User: The target is a desulfoferrodoxin ferrous iron-binding domain-containing protein from Campylobacterales.

Target sequence: MLRRDALKLAAIAALATTYASAYDEKLIVNKKKMEIKDPANMTELELKHSPEIKVGAADAQGFSLVEVNIGQKGVIHPSVDNHWIYEIELLADGKKVADVSLEPTTSRGFLAARVNTKDVKILSAISRCNLHGEYSASIKL

Starting nanobody, numbered sequentially along the chain: EVQLVESGGGVVQPGGSLRLSCVASRIGGEIEAVAWYRQTPGNQRDWLATILLSGLTLYADSVKGRFTVSRDNAKNTVYLQMNSLRPEDTALYYCRDEDDDYWGQGTLVTVSS

Co-folded model of the target and the binder:
């Protein structure tokens, strides 16, 4: 029993380390929190990394479709082996309501969720890029 | 307003070494992430390595252990040290500004016996 259990654990660990769908976390080299220098004159880097939040009308139960693209004003962040948005986090009044973990090349910076927006004043999103750190944006409801 | 100038390409024999340079400057600031790519005719550009202002680095598996990226921030220069060169390393080598997506003009490396 112990030898077979050890072999099962070793096989699971080896399989986990060979999963093609998981990125190498060593590719995440910058976790710095970034700020927009001048919101009236955002740079290409700032536009490419800033979340863009859209909120639809609430349904009968008070839930709105919330969509988050990474890049503003039509600038879209790439997704390639060495440079991508690995995580998006959505918050309502500072409380996390959804997140997504994204794989390079096969997915691109987008999150959609049905969010209870009753009495919510601010929606915020955080974008995390493996090279350029994290950017945030908010909208008032 | 981004300038990227690669140099140091040339002809080397298999097993040899070569050091490429990229002078990478931006008016009004520094470039956070600079990367090296290479391209053979008819193919996409392949990513090789990336270096941040901090000196943190990433490498493609294909060159890990043979290539080393480094930077001298005082000179606005990024280097690619290439060791144990093989004929399949023959390519145009480019540096790229990963902040604003600008490319250099490329420098040719030929590895032939």
């Amino acid at each position: 029993m112990l030898r077979r259990d050890a072999l099962k654990l070793a096989a699971i660990a080896a399989l986990a380390t060979t999963y093609a769908s998981a990125y190498d976390e060593k590719l995440i080299v910058n976790k710095k929190k970034m700020e927009i220098k001048d919101p009236a004159n955002m740079t290409e880097l700032e536009l490419k990394h800033s979340p863009e939040i859209k909120v639809g009308a609430a349904d009968a139960q008070g839930f709105s479709l919330v969509e988050v693209n990474i890049g503003q004003k039509g600038v879209i962040h790439p997704s390639v082996d060495n440079h991508w948005i690995y995580e998006i986090e959505l918050l309502a009044d500072g409380k996390k309501v959804a997140d997504v973990s994204l794989e390079p090349t096969t997915s691109r910076g987008f999150l959609a969720a049905r969010v209870n927006t009753k009495d919510v004043k601010i929606l915020s999103a955080i974008s995390r890029c493996n090279l350029h750190g994290e950017y945030s944006a908010s909208i008032k409801l | 307003e981004v300038q990227l100038v690669e140099s140091g390409g040339g002809v080397v024999q298999p097993g040899g070494s070569l050091r490429l340079s990229c002078v990478a400057s931006r008016i009004g600031g520094e470039i956070e992430a600079v990367a090296w790519y290479r391209q053979t005719p008819g193919n996409q550009r392949d990513w090789l390595a990336t270096i941040l202002l901090s000196g943190l680095t990433l490498y493609a598996d294909s060159v890990k252990g043979r290539f080393t990226v480094s930077r001298d921030n005082a000179k606005n220069t990024v280097y690619l040290q290439m060791n144990s060169l093989r004929p399949e390393d023959t390519a145009l080598y480019y540096c790229r500004d990963e902040d604003d997506d600008y490319w250099g003009q490329g420098t040719l490396v030929t590895v032939s016996s």

Reply: Every structure and binding effect described here is a computed prediction rather than a measurement.

User: The binder's D101, in CDR3, forms a salt bridge with target K48. Is the D101->L mutant predicted to bind more strongly?

Reply: No, predicted binding appears comparable, so the starting design remains the template for further mutations. L101 rests against target P78, binder E98 loses its backbone hydrogen bond to K48, and binder D100 sits near the like-charged target E44. The new nonpolar contact may offset the polar losses.

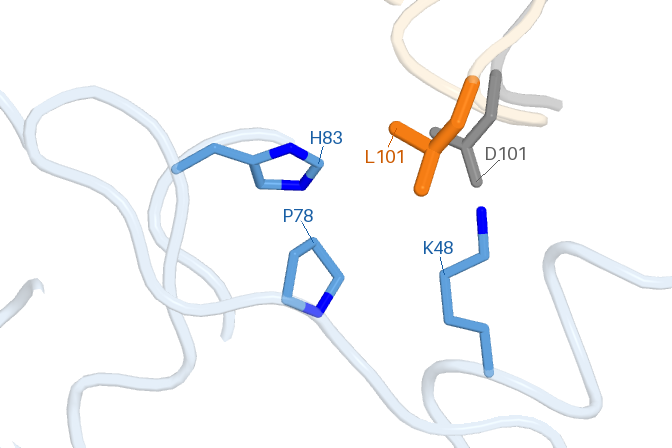
D101->L near target K48, P78 and H83, with the old side chain gray, the new one orange and target residues blue. Each close-up shows one of several predicted models, with close polar atoms joined by dashes; a bond that most other predictions lack is treated as absent in the text.

User: Binder L52, in CDR2, lies against V29 in a target loop. Would L52->F be expected to compromise the hold on the target?

Reply: Yes, it is predicted to compromise it severely. No reliable pose emerges, so there are no new contacts to read. A rigid aromatic ring may need more room than this spot offers.

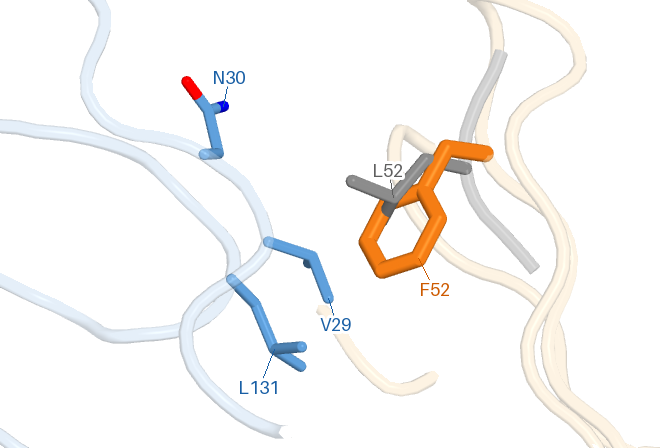
L52->F beside target V29, N30 and L131.

User: With L52->I at that same contact with V29, is the mutant predicted to bind more weakly than the template, or more strongly?

Reply: More strongly, according to the prediction, and it becomes the template. I52 touches both V29 and N30 of the target, although binder Y37 loses its hydrogen bond to target N82. Isoleucine is leucine's size but branches nearer the backbone, which may suit this loop without adding a ring's bulk.

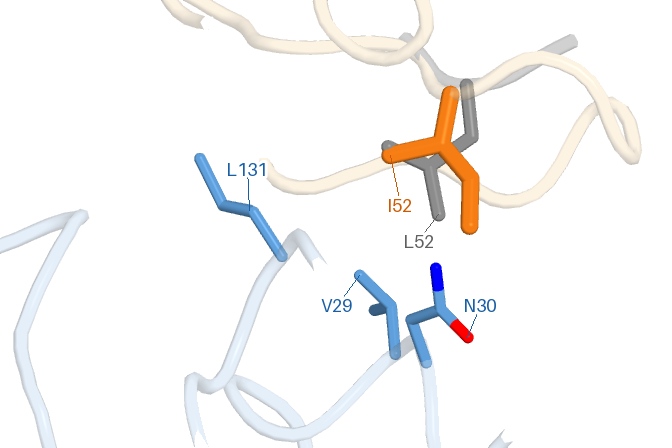
L52->I beside target V29, N30 and L131.

User: Binder L56, also in CDR2, touches target V29 too. Explain what L56->V does to binding.

Reply: It leaves predicted binding about the same, so L56 stays. Valine still reaches V29, and binder E32 picks up a hydrogen bond to target N30. This contact apparently does not need leucine's full length.

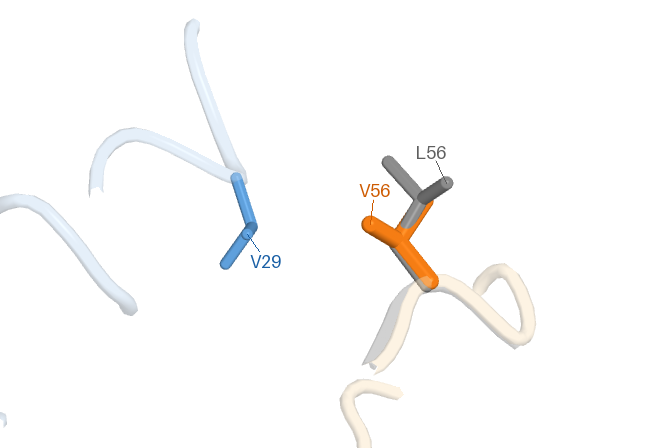
L56->V beside target V29.

User: In CDR1, binder E32 rests against the target's loop residue H132. Does E32->W leave predicted affinity intact?

Reply: No, predicted affinity drops sharply, and the mutant cannot be placed with confidence. Tryptophan removes the negative charge and adds a large double ring, and either change could be responsible.

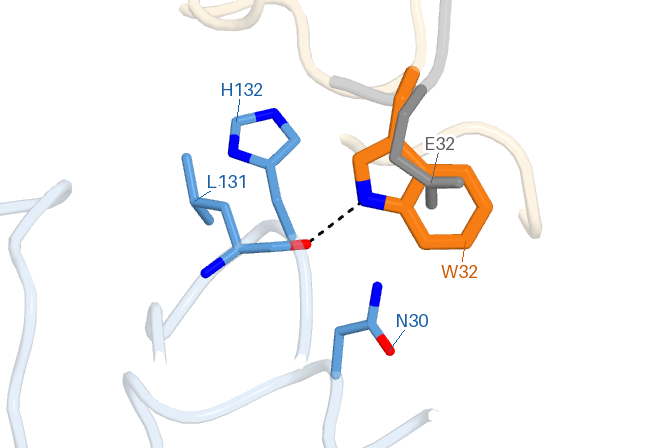
E32->W near target N30, L131 and H132.

User: I'm thinking about T50->I in the binder's CDR2, where the threonine meets target L131. Worth it?

Reply: Probably not; binding is predicted to fall steeply, with no dependable pose. A more hydrophobic partner for leucine sounds suitable, but the space may only fit something as small as threonine, or the hydroxyl may matter.

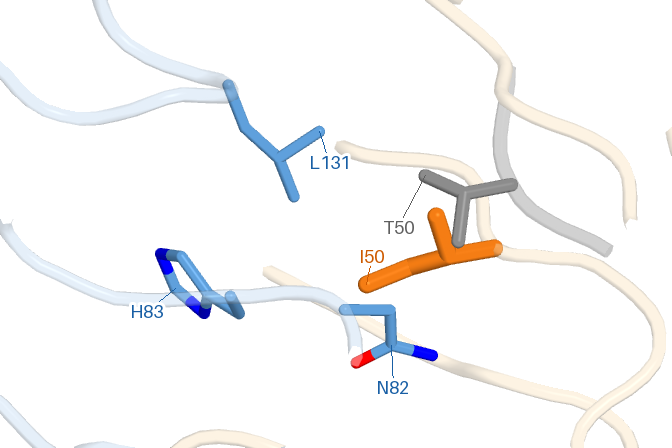
T50->I near target N82, H83 and L131.

User: Binder D99, in CDR3, touches target L45, hydrogen-bonds to H132 and has a backbone hydrogen bond with K48. Is D99->G predicted to bind more strongly?

Reply: No, it is predicted to bind far more weakly, and its placement is uncertain. Aspartate seems to link the target's helical L45 and K48 to the H132 loop. Glycine has no side chain for that job and may also loosen CDR3.

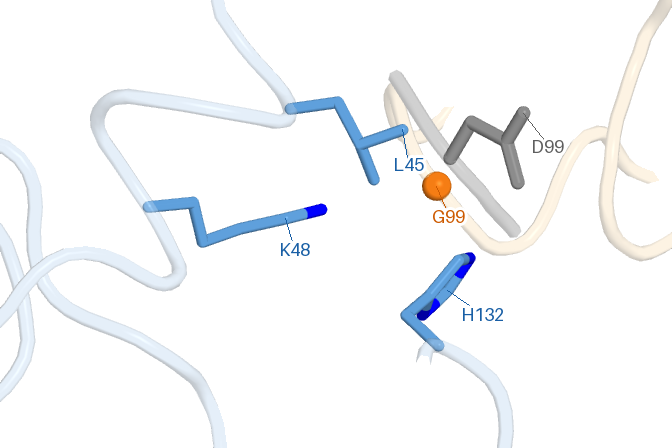
D99->G laid onto the template's pose, with target L45, K48 and H132.

User: Next door, binder D100 only grazes target E44, L45 and K48. Would D100->R be expected to compromise the hold?

Reply: Yes, the modelled hold weakens by a wide margin, and no convincing pose is found. Arginine might pair with E44, but it could also repel K48, or remove an aspartate that helps shape CDR3.

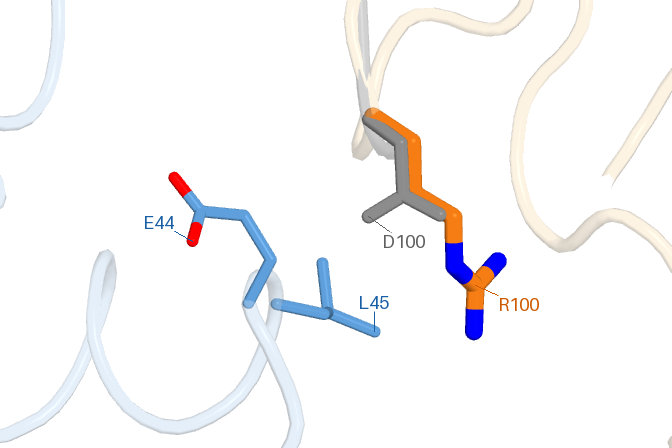
D100->R laid onto the template's pose, with target E44 and L45.

User: And D100->G, at that same lightly touching position: is predicted binding weaker than the template's, or stronger?

Reply: It is predicted to be much weaker. G100 makes no consistent contact with the target, and binder D101 loses its salt bridge to target K48. Since arginine and glycine both fare badly, the aspartate itself probably matters, perhaps by holding CDR3 in shape. Slight contact does not make a residue dispensable.

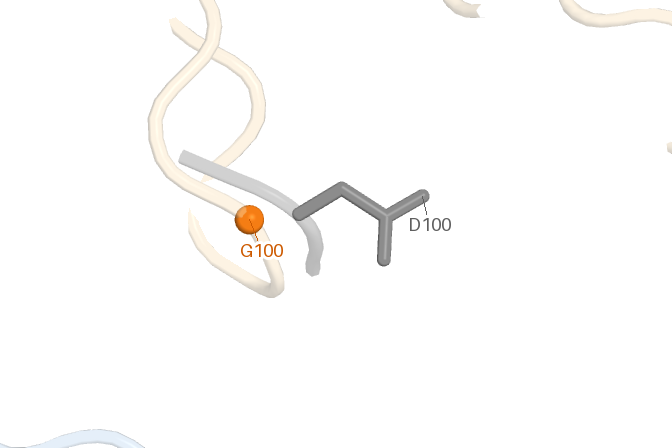
D100->G with the old binder laid onto the new pose, and no target residue near enough to draw.

User: Back to binder E32, against target H132. Explain what E32->D does to binding.

Reply: It is predicted to impair binding greatly, and the binder shifts position. D32 touches target L45 and H132 and hydrogen-bonds to H132, while binder R26 gains a salt bridge to target E44. Binder I52 leaves target V29 for L131 and H132, and binder A33 and T50 lose their contact with L131.

The new polar bonds apparently do not repay the disturbed packing. With the charge preserved, this suggests that glutamate's length matters.

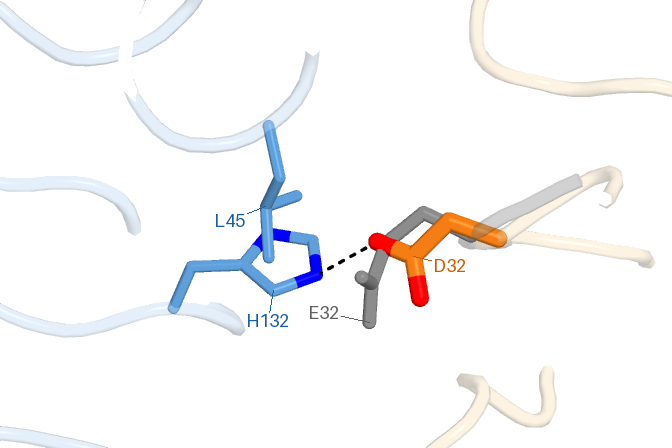
E32->D with the old binder laid onto the new pose, showing target L45 and H132.

User: Binder I52 sits against target V29 and N30. Does I52->N leave predicted affinity intact?

Reply: No, computed affinity falls heavily, and no trustworthy pose results. Asparagine is close in size but polar, probably a poor partner for V29. Taken with phenylalanine and leucine, this points to a compact aliphatic side chain here.

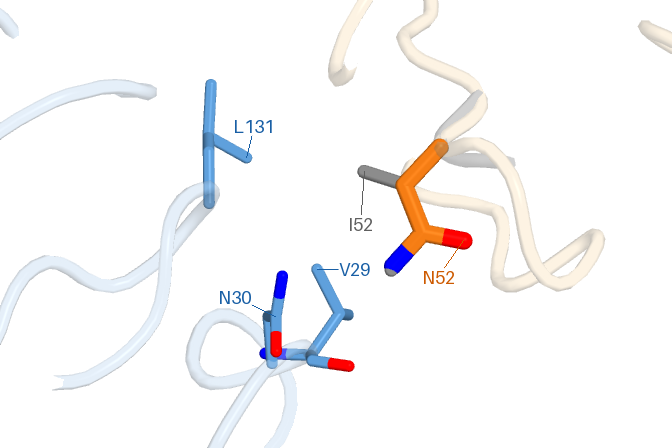
I52->N laid onto the template's pose, with target V29, N30 and L131.

User: I'm considering E32->F for the binder, again at the contact with target H132. Worth it?

Reply: Probably not; a large loss of binding is predicted, and the pose is unresolved. Phenylalanine could in principle stack on histidine, but a ring smaller than tryptophan's seems no substitute for flexible, charged glutamate.

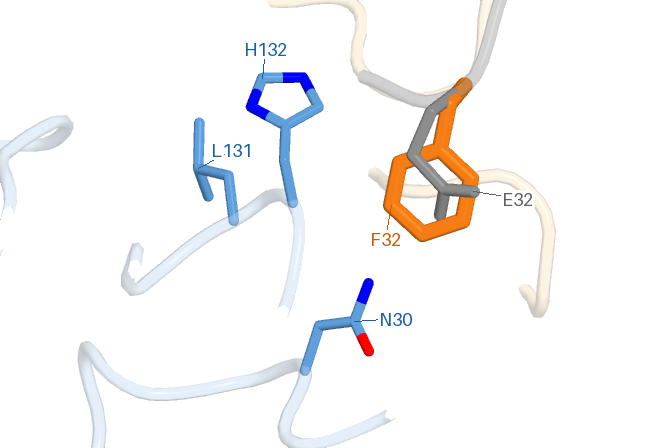
E32->F near target N30, L131 and H132.

User: What about E32->Y, facing the same H132? Is that mutant predicted to bind more strongly?

Reply: No, its computed binding is far weaker, again without a reliable pose. Adding a hydroxyl to the ring does not help. The aromatic residues and aspartate together suggest that this position needs glutamate's particular reach, probably along with its charge.

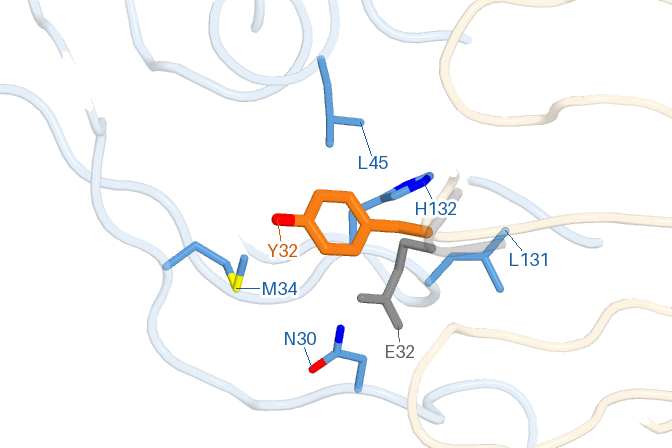
E32->Y near target N30, M34, L45, L131 and H132.

User: Binder L56 still leans on target V29. Would L56->K be expected to compromise the hold?

Reply: Unlikely; the hold is predicted to tighten, and K56 joins I52 in the template. Lysine still touches V29 and no new salt bridge appears, so the contacts do not explain the gain. Its carbon chain may supply the packing that leucine or valine does, while its charged tip could face water.

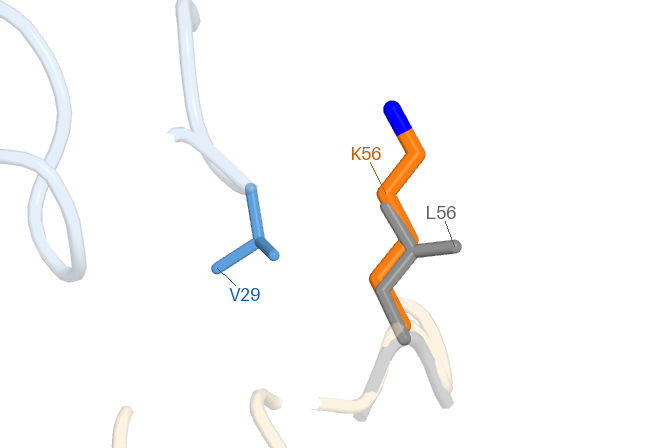
L56->K beside target V29.

User: Binder L58, in CDR2, contacts the target's helical L27 and nearby V29. Is L58->Y predicted to bind more weakly than the template, or more strongly?

Reply: Far more weakly, the prediction suggests, with no pose that can be trusted. Tyrosine's broad ring and polar tip may fit poorly against these aliphatic residues.

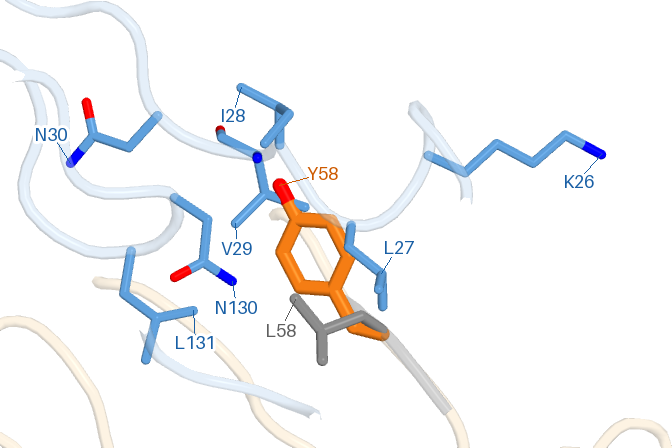
L58->Y laid onto the template's pose, with target K26, L27, I28, V29, N30, N130 and L131.

User: Explain what L58->I does to binding, at that same contact with L27 and V29.

Reply: It enhances predicted binding, so I58 enters the template alongside I52 and K56. Isoleucine keeps the contact with target L27 but no longer reaches V29, so added contact is not the explanation. Its shape may fit better, or its branching near the backbone may steady the binder's strand.

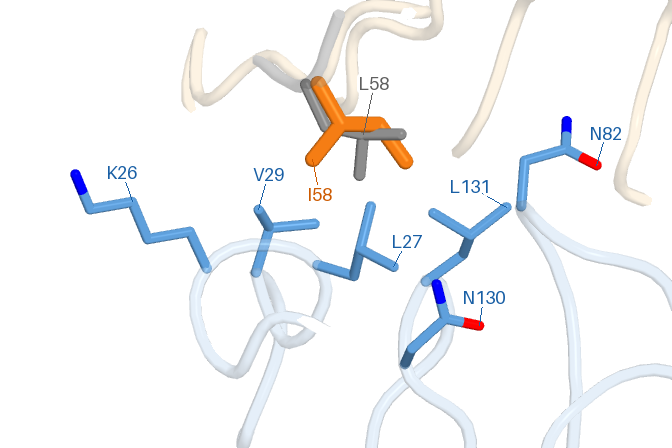
L58->I near target K26, L27, V29, N82, N130 and L131.

User: Binder I58 now rests on target L27. Does I58->H leave predicted affinity intact?

Reply: No, predicted affinity drops a long way. H58 touches target K26 as well as L27, and binder K64 ends up near K26, bringing positive charges together. That repulsion may contribute, and histidine, like tyrosine, puts a ring with polar character where an aliphatic side chain seems preferred.

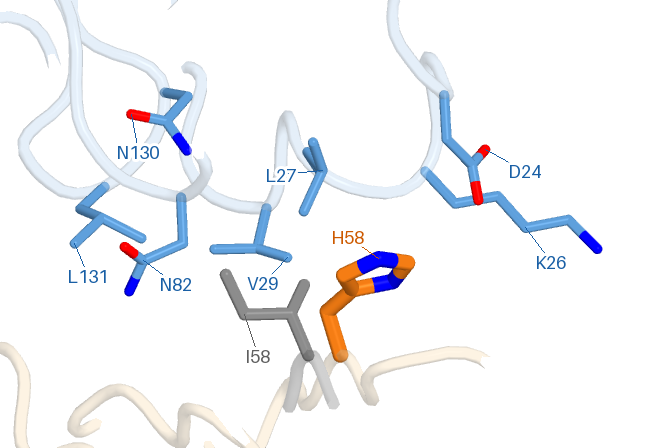
I58->H near target D24, K26, L27, V29, N82, N130 and L131.

User: I'm thinking about E98->Y in the binder's CDR3, where the glutamate lies against target L131. Worth it?

Reply: Probably not; binding is predicted to fall, so E98 stays. Y98 touches target N82, H83 and L131, hydrogen-bonds to N82 and has a backbone hydrogen bond with K48. Binder I52 also reaches L131. However, binder Y37 loses its hydrogen bond to N82, which is present again in the current template.

The tyrosine may be displacing Y37, but that bond also disappears in the favorable L52->I mutant, so the contacts do not fully account for the decline.

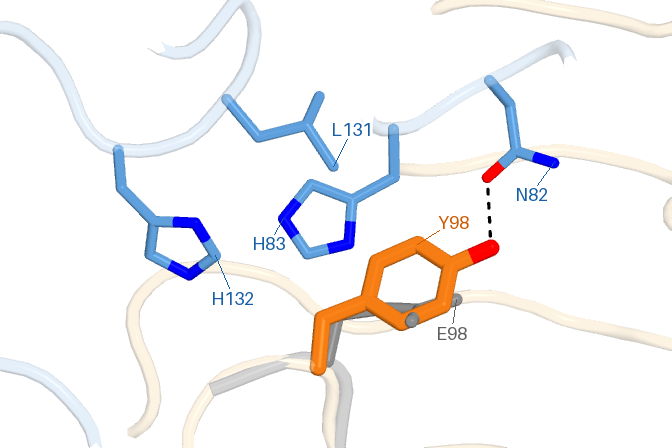
E98->Y near target N82, H83, L131 and H132.

User: Which design comes out best overall?

Reply: The one carrying L52->I + L56->K + L58->I, all in CDR2. It is predicted to bind far better than the starting nanobody, with a confidently modelled interface.

Final sequence: EVQLVESGGGVVQPGGSLRLSCVASRIGGEIEAVAWYRQTPGNQRDWLATIILSGKTIYADSVKGRFTVSRDNAKNTVYLQMNSLRPEDTALYYCRDEDDDYWGQGTLVTVSS

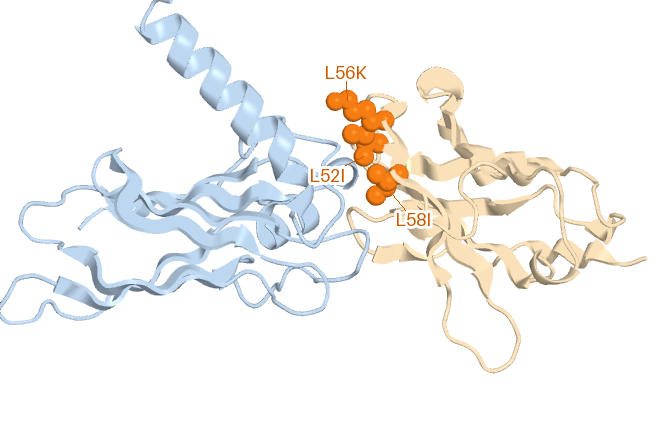
The final complex, with the target pale blue, the binder pale orange and the side chains that differ from the start as orange spheres.

User: What does this target want from a binder?

Reply: The predictions favor compact aliphatic side chains against the target's L27, V29 and N30, with isoleucine the best of those tried at binder positions 52 and 58. Position 56, also on V29, is more tolerant: leucine and valine are comparable, and lysine does better.

Around target L131 and H132, they favor keeping the binder's small A33 and T50 and its glutamates E32 and E98. Framework residues Y37 and W47 meet target N82, though neither is tested by mutation. In CDR3, aspartate is favored at 99, where it links target L45, K48 and H132, and at 100, despite its slight contact. D101 pairs with K48, but leucine there is predicted to do about as well.

The changes to avoid are rings at binder positions 32, 52, 58 and 98, a shorter acid at 32, isoleucine at 50, asparagine at 52, glycine at 99 or 100, and arginine at 100. On this surface, the predictions favor a close match in size and shape over simply adding contacts.